Tuning a minibinder against a Caenorhabditis Skp1-related protein

A phenylalanine, flanked on its helix by a glutamate, an isoleucine and a leucine, marks the largely helical site studied here on a Skp1-related protein from Caenorhabditis. The starting design, a minibinder of 71 residues, laid both of its helices against this surface.

Target sequence: MSLEPEVPIVQIEEVKENPVLYKIISSDNHVFTISEHAVKLSKTLWDLITNLGLTAENALDNPIPVENVNGKNMERIVQFCERHKYDEEEQAYTNFIREFVVPEWDRQLLSIDNEELFQLILATNYLDIPKLMDYCCRVIGDMAKEKTPEELRIIYGIPTDAEDDALERSASDSPGPSG

Starting binder sequence: MSEMEKEFEELKKDFDKFVDYHKKRAKRIKEKNGEDDEKALRIEEALRPLEKYMEKRQEEVEKEVEKELKQ

The two are predicted to dock like this:
């Protein structure tokens, strides 16, 4: 390898500006492209990439199947990871504890119903993305901080009393067959 | 009590409201639809990693507080 390239430093900058890309396939067969810096936020994905020996030259030809994450959750995760790929490496627990405020962009990303949030939490745990889990916990805390029990039912997608009454009435009207 | 401990305790309090509420919700769903209800099980499965994660953060806060007290 030449120690003094014939081309100016521009090649090095272009390599730095052209990150290694990987492909991942969700459980429902949606394909996503993610940059190396972004995918490193997921310990699970980075371990897979490392163990498979994927490189810049073979990564795009060898998509990584992820059986436990559907496309909807994968899209949010990829968007999050790409947004935060250059965040500082400092202590995550320090940021979590101090005046931690979920940025507006991330708050909008996490403005989803409880069913989607639970699925996202499961996917985030499976992919081991601590920063996203931090934001999920903070959003959860913020949602509960100033809400009455009734407001919490609405925000968390719990059935209203009318919906509960309908379910109880249906069970009472059909006491025999449970399945 | 350090500012760090106070901030964490407030977050933990609100986080625990969410967890407690949804534990009750999952239990109610199981009572109506059966122990194998997919929605109830998904709620419980998501709450486990959340609680485990917050326990880990609590330990980290306690270690950081001890470190500050030593200095």
């Amino acid at each position: 390898m030449s120690l003094e390239p014939e081309v100016p430093i521009v090649q090095i900058e272009e390599v730095k500006e052209n990150p290694v890309l990987y492909k991942i396939i969700s459980s429902d067969n949606h394909v996503f492209t993610i940059s190396e810096h972004a995918v490193k936020l997921s310990k699970t994905l980075w371990d897979l990439i490392t163990n498979l020996g994927l490189t810049a030259e073979n990564a795009l030809d060898n998509p990584i199947p992820v059986e436990n994450v559907n496309g909807k959750n994968m899209e949010r995760i990829v968007q999050f990871c790409e947004r935060h790929k250059y965040d500082e490496e400092e202590q995550a627990y320090t940021n979590f504890i101090r005046e931690f405020v979920v940025p507006e962009w991330d708050r909008q990303l996490l403005s989803i119903d409880n069913e989607e949030l639970f699925q996202l939490i499961l996917a985030t745990n499976y992919l081991d993305i601590p920063k996203l889990m931090d934001y999920c916990c903070r959003v959860i805390g913020d949602m509960a901080k100033e809400k009455t029990p009734e407001e919490l039912r609405i925000i968390y997608g719990i059935p209203t009393d009318a919906e509960d009454d309908a379910l109880e009435r249906s069970a009472s009207d059909s006491p025999g067959p449970s399945g | 009590m350090s500012e760090m401990e106070k901030e964490f305790e407030e977050l933990k309090k609100d986080f625990d409201k969410f967890v407690d509420y949804h534990k009750k919700r999952a239990k109610r769903i199981k009572e109506k639809n059966g122990e194998d209800d997919e929605k109830a099980l998904r709620i419980e499965e998501a709450l486990r990693p959340l609680e485990k994660y917050m326990e880990k953060r609590q330990e980290e806060v306690e270690k950081e507080v001890e470190k500050e007290l030593k200095q």

All structures and binding outcomes below were computed, not measured. Each mutant was made from the running best and compared with it. Residues numbered up to 71 belong to the binder, and those with higher numbers to the target.

1. The first mutant had phenylalanine in place of Leu11, which lay on the binder's first helix against Phe96, Arg138 and Gly141. With this change, predicted binding was stronger than for the starting design. The ring touched Cys137, Arg138 and Gly141. Glycine has no side chain, so a larger, flat group probably covered that spot better. This mutant became the running best.

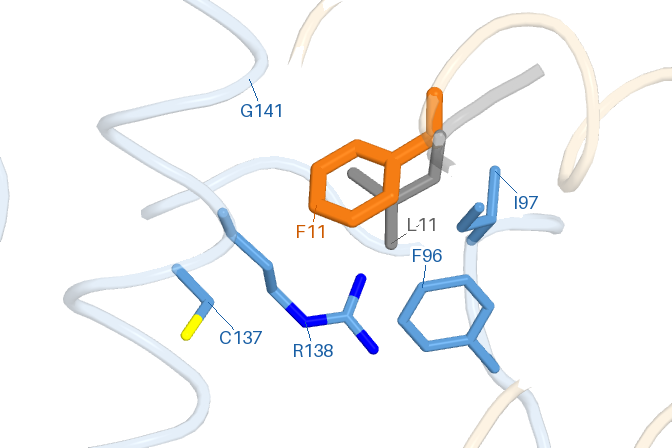
Phenylalanine in place of Leu11 near Cys137, Arg138 and Gly141, with the old side chain gray, the new one orange and target residues blue. Throughout, dashed lines are the polar contacts of just the one model drawn; a bond that most other predictions lack is treated as absent in the text.

2. Next came glutamate in place of Phe8, which touched Ile97, and tyrosine in place of Phe18, which rested on Phe118, Ile140 and Tyr156. As a result, predicted affinity decreased. Tyr18 kept those neighbors and hydrogen-bonded to Asn114, but Glu8 only grazed Phe100, and the Arg57 salt bridge to Asp134 disappeared. Either change could have been responsible, since both added polarity beside nonpolar surface.

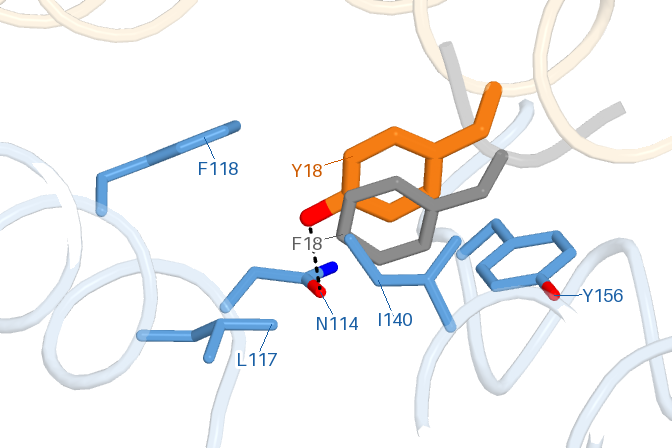
Tyrosine in place of Phe18, near Asn114, Phe118, Ile140 and Tyr156.

3. Histidine was then tried in place of Phe18, again amid Phe118, Ile140 and Tyr156. When it was introduced, the modelled complex was far weaker. His18 hydrogen-bonded to Tyr156 but no longer reached Phe118. A smaller, polar ring apparently suited this hydrophobic patch poorly, and the new bond did not compensate.

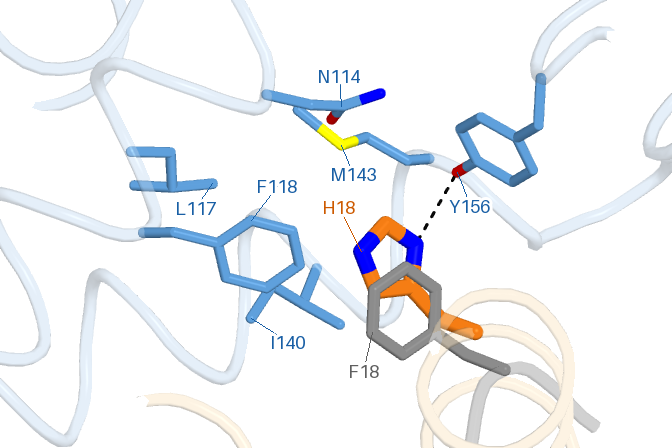
Histidine in place of Phe18, near Phe118, Ile140 and Tyr156.

4. This mutant carried lysine in place of Arg25, a first-helix residue that formed a salt bridge with Glu115. Our calculations indicated that the change disfavored complex formation. Lys25 lost the bridge and only brushed Ile158. The charge was the same, so arginine's longer reach and broader tip may have mattered in this setting.

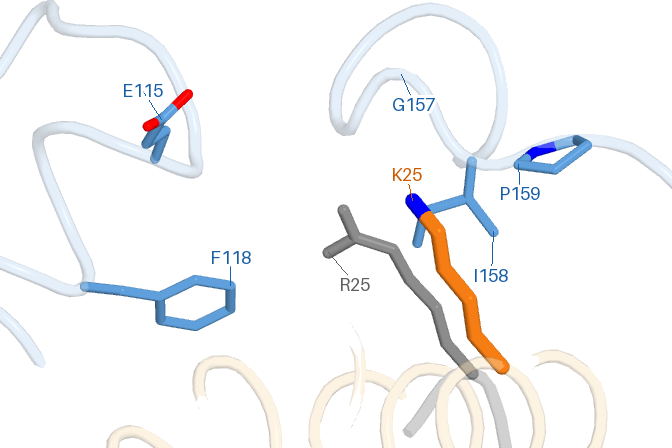
Lysine in place of Arg25, near Glu115 and Ile158.

5. On the second helix, glutamine went in place of Arg42, which touched Leu122, and histidine in place of Tyr53, which contacted Phe96 and Cys137 and hydrogen-bonded to Asp134. With both present, predicted binding was stronger than for the running best. Gln42 made only glancing contacts. His53 kept the Asp134 bond and settled against Pro130 and Met133, while Met54 gained contact with Phe96 and Cys137. The smaller ring may have made room for the methionine, although neither change was tested alone. Both were carried forward in the new running best.

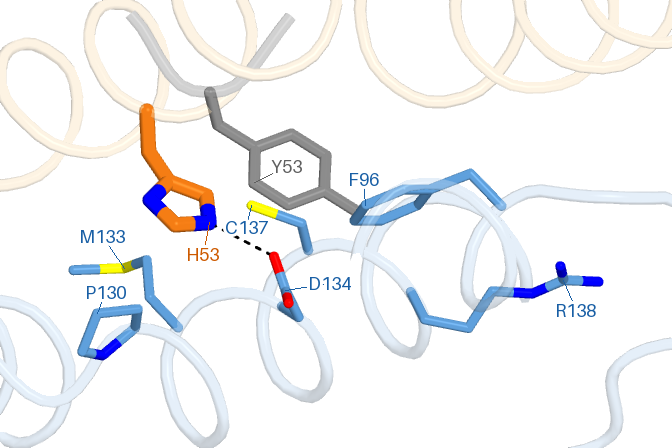
Histidine in place of Tyr53, near Pro130, Met133 and Asp134.

6. Valine in place of Tyr21, which lay against Pro149, Leu152 and Arg153, was paired with lysine in place of Arg28, which touched Pro159 and formed a salt bridge with Asp164. Predicted affinity held. Val21 kept the same partners and Lys28 kept the bridge, which may explain why little changed. The running best stood.

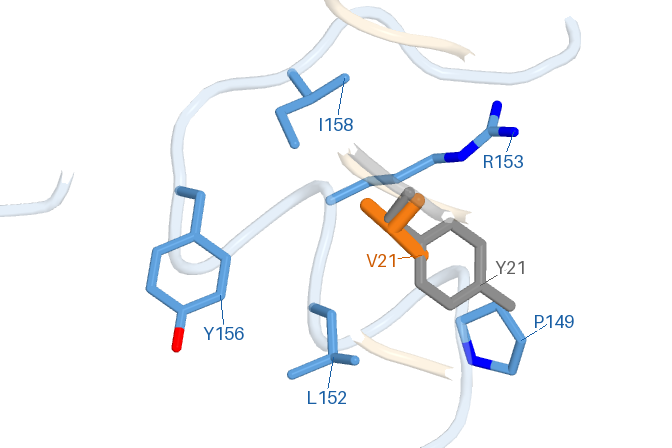
Valine in place of Tyr21, near Pro149, Leu152 and Arg153.

7. Arginine was put in place of both Lys32 and Glu68, neither of which had a lasting contact with the target. When the pair was introduced, the modelled complex was no tighter or looser. Arg32 skimmed Asp164 and Leu167, and Arg68 hydrogen-bonded to Tyr93. Such peripheral polar contacts compete with water and probably added little.

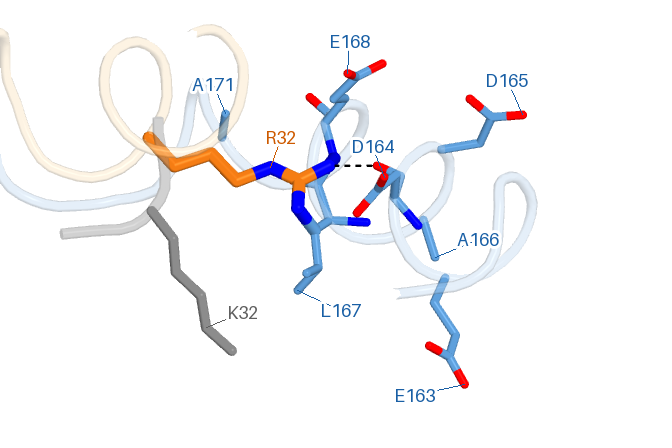
Arginine in place of Lys32, near Asp164 and Leu167.

8. Tryptophan in place of Phe18 enlarged the ring that sat among Phe118, Ile140 and Tyr156. Our calculations indicated that this was neutral toward complex formation. Trp18 retained Phe118 and Ile140 and traded Tyr156 for Leu117 and Met143. Elsewhere, Glu7 lost its hold on Ile97 and Arg98, and Arg28 its salt bridge. The patch seemed to accept a bigger aromatic group without a net reward.

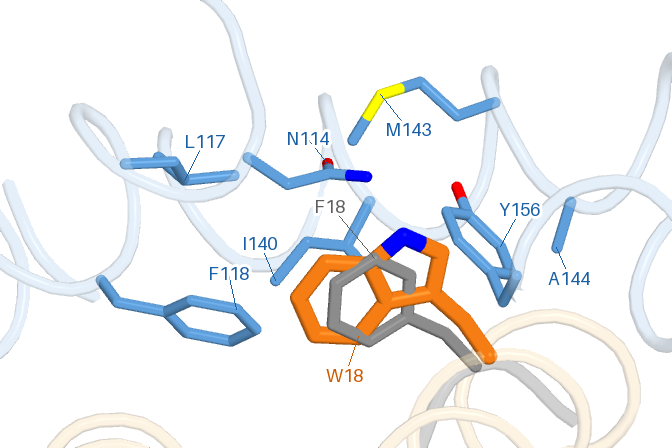
Tryptophan in place of Phe18, near Leu117, Phe118, Ile140 and Met143.

9. Valine in place of Tyr21, the neighbor of Pro149, Leu152 and Arg153, was now tested alone. With it, predicted binding was about the same as for the running best. Val21 reached all of those residues, and Lys17 also touched Pro149. A modest nonpolar side chain evidently served as well as the ring.

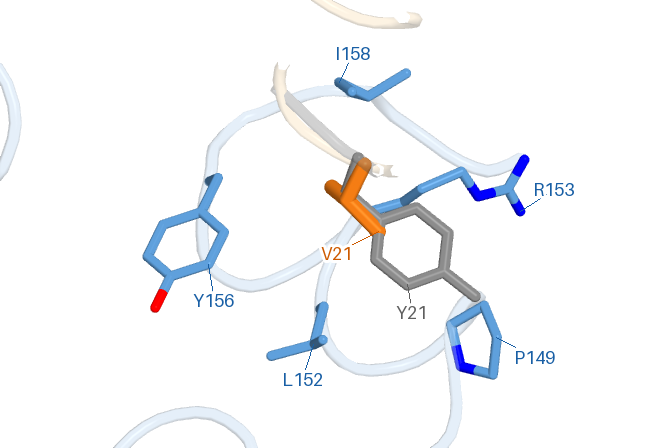
Valine in place of Tyr21 as a single change, near Pro149, Leu152 and Arg153.

10. The next mutant had valine in place of Ala46, where the second helix met Phe118 and Leu122. As a result, predicted affinity decreased. Val46 added contact with Ile121, but distant contacts rearranged, with Glu7 leaving Ile97 and Arg98 for Phe100. The branched side chain may have crowded a close fit, and valine also favors helices less than alanine does.

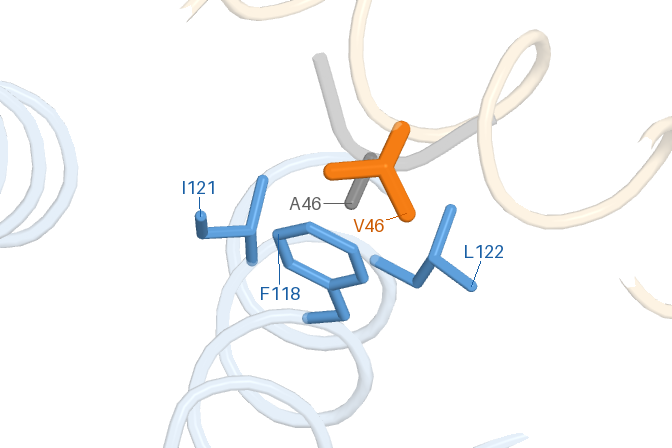
Valine in place of Ala46, near Phe118, Ile121 and Leu122.

11. Lysine in place of Arg28, which touched Pro159 and paired with Asp164, was also tested alone. When it was introduced, the modelled complex was essentially as tight as before. Lys28 gave up Pro159 but kept the salt bridge, suggesting that either positive side chain would do.

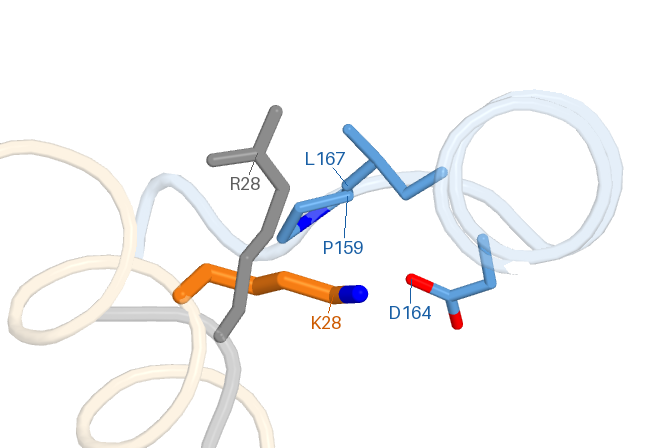
Lysine in place of Arg28, near Pro159 and Asp164.

12. Aspartate in place of Glu7 shortened a residue that leaned on Ile97 and hydrogen-bonded to the backbone of Arg98, in a target loop. Our calculations indicated no real effect on complex formation. Asp7 kept both interactions and added a salt bridge with Arg98. An ion pair at the edge of the site was presumably worth little.

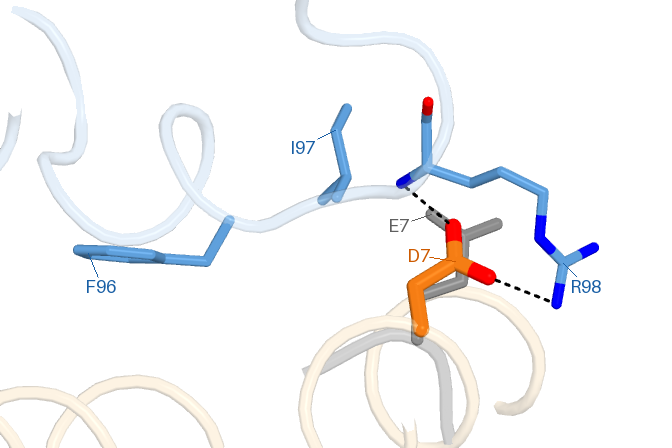
Aspartate in place of Glu7, near Ile97 and Arg98.

13. Isoleucine went in place of Tyr21, beside Pro149, Leu152 and Arg153, and serine in place of Glu45, which only grazed Leu122. With both present, predicted binding roughly matched that of the running best. Ile21 exchanged Pro149 for Tyr156 and Ile158, while Ser45 stayed marginal. This fitted the view that position 21 tolerated varied nonpolar shapes.

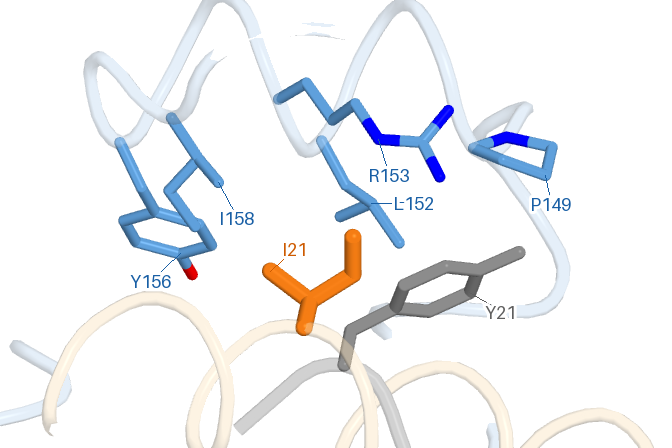
Isoleucine in place of Tyr21, near Leu152, Arg153, Tyr156 and Ile158.

14. Tryptophan in place of Phe18, the partner of Phe118, Ile140 and Tyr156, was combined with aspartate in place of Met54, which lay on Phe96 and Cys137. As a result, predicted affinity fell. Trp18 touched Leu117, Phe118 and Ile140, but Asp54 made no stable contact. Because the tryptophan alone had been neutral, the likely cause was a short, charged group replacing the methionine on nonpolar surface.

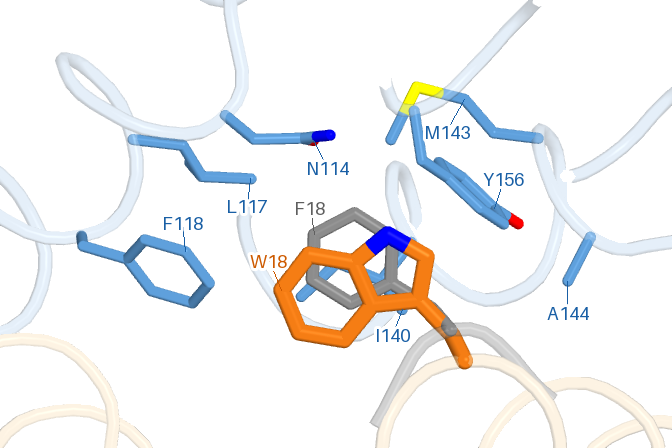
Tryptophan in place of Phe18, near Leu117, Phe118 and Ile140.

15. Lysine in place of Arg25, which bridged to Glu115 and touched Ile158, came with serine in place of Ile43, which rested on Phe118. When these were introduced, the modelled complex was about as tight as the running best. Lys25 lost the bridge but stayed on Ile158 and hydrogen-bonded to the Tyr156 backbone, and Ser43 still touched Phe118. That bond may have offset the loss seen in mutant 4, but the serine and the newer parent design clouded the comparison.

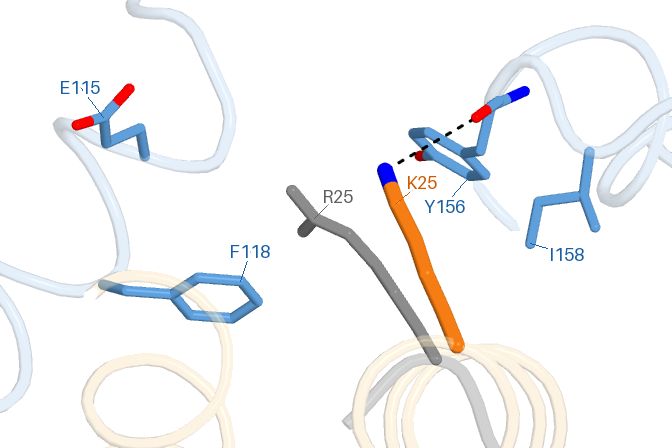
Lysine in place of Arg25, near Glu115, Tyr156 and Ile158.

16. Asparagine in place of Glu7 removed the charge from the residue that met Ile97 and the Arg98 backbone. Our calculations indicated that this neither favored nor disfavored the complex. Asn7 stayed against Ile97 and hydrogen-bonded to that residue's backbone instead. The loop apparently did not require an acidic partner.

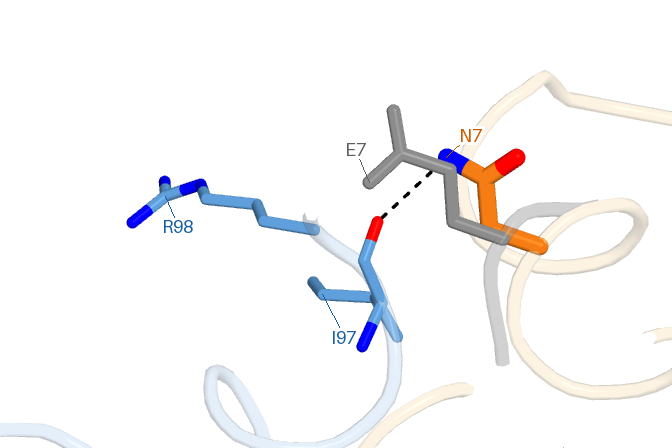
Asparagine in place of Glu7, near Ile97 and Arg98.

17. Glutamate in place of Arg57 reversed the charge of a second-helix residue that touched Ala92 and Phe96 and formed a salt bridge with Asp134. With this change, predicted binding was about the same as for the running best. Glu57 kept contact with Phe96 but lay near the like charge of Asp134. The contacts did not explain why this cost nothing evident.

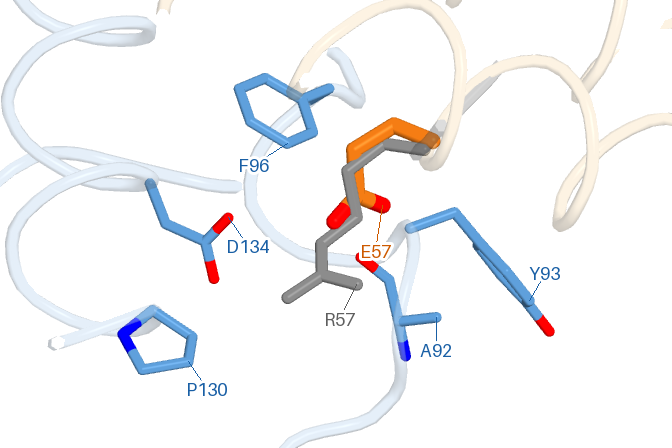
Glutamate in place of Arg57, near Phe96 and Asp134.

18. Alanine went in place of Phe11, which covered Phe96, Arg138 and Gly141, and isoleucine in place of Asp14, which touched Gly141 and Lys145. As a result, predicted affinity decreased. The binder shifted on the target, leaving Ala11 against Phe100 and Ile14 against Ala144. Losing the ring was a plausible cause, given mutant 1, but the two changes were not separated.

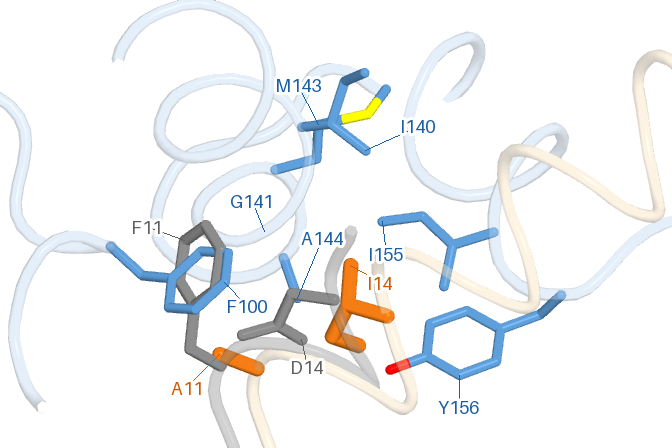
Alanine in place of Phe11 and isoleucine in place of Asp14, near Phe100, Gly141 and Ala144.

The overall best was mutant 5, with phenylalanine in place of Leu11, glutamine in place of Arg42 and histidine in place of Tyr53. It was predicted to bind far better than the starting design, and its interface was modelled with confidence.

Final binder sequence: MSEMEKEFEEFKKDFDKFVDYHKKRAKRIKEKNGEDDEKALQIEEALRPLEKHMEKRQEEVEKEVEKELKQ

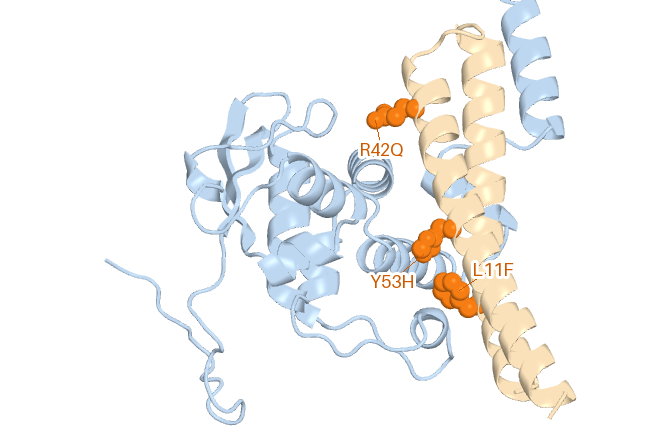
The final complex, with the target pale blue, the binder pale orange and the side chains that differ from the start as orange spheres.

For this target, the predictions favored a hydrophobic core built from both binder helices. They preferred phenylalanine to leucine at position 11, over Gly141, and a large, mostly nonpolar ring at 18, against Phe118 and Ile140. Phe15 and Leu50 also lay on Ile140, though neither was varied. On the second helix, they favored small alanine at 46 and nonpolar methionine at 54, with histidine at 53 bonding to Asp134, a change supported only together with glutamine at 42.

The rim was more forgiving. Position 7 accepted different polar groups, 21 accepted smaller nonpolar ones and 28 accepted either arginine or lysine, while arginine remained the safer choice at 25. Extra polar contacts at the edges brought no predicted gain. The calculations argued against histidine at 18 above all, against valine at 46, and, less directly, against a negative charge at 54 or removal of the ring at 11.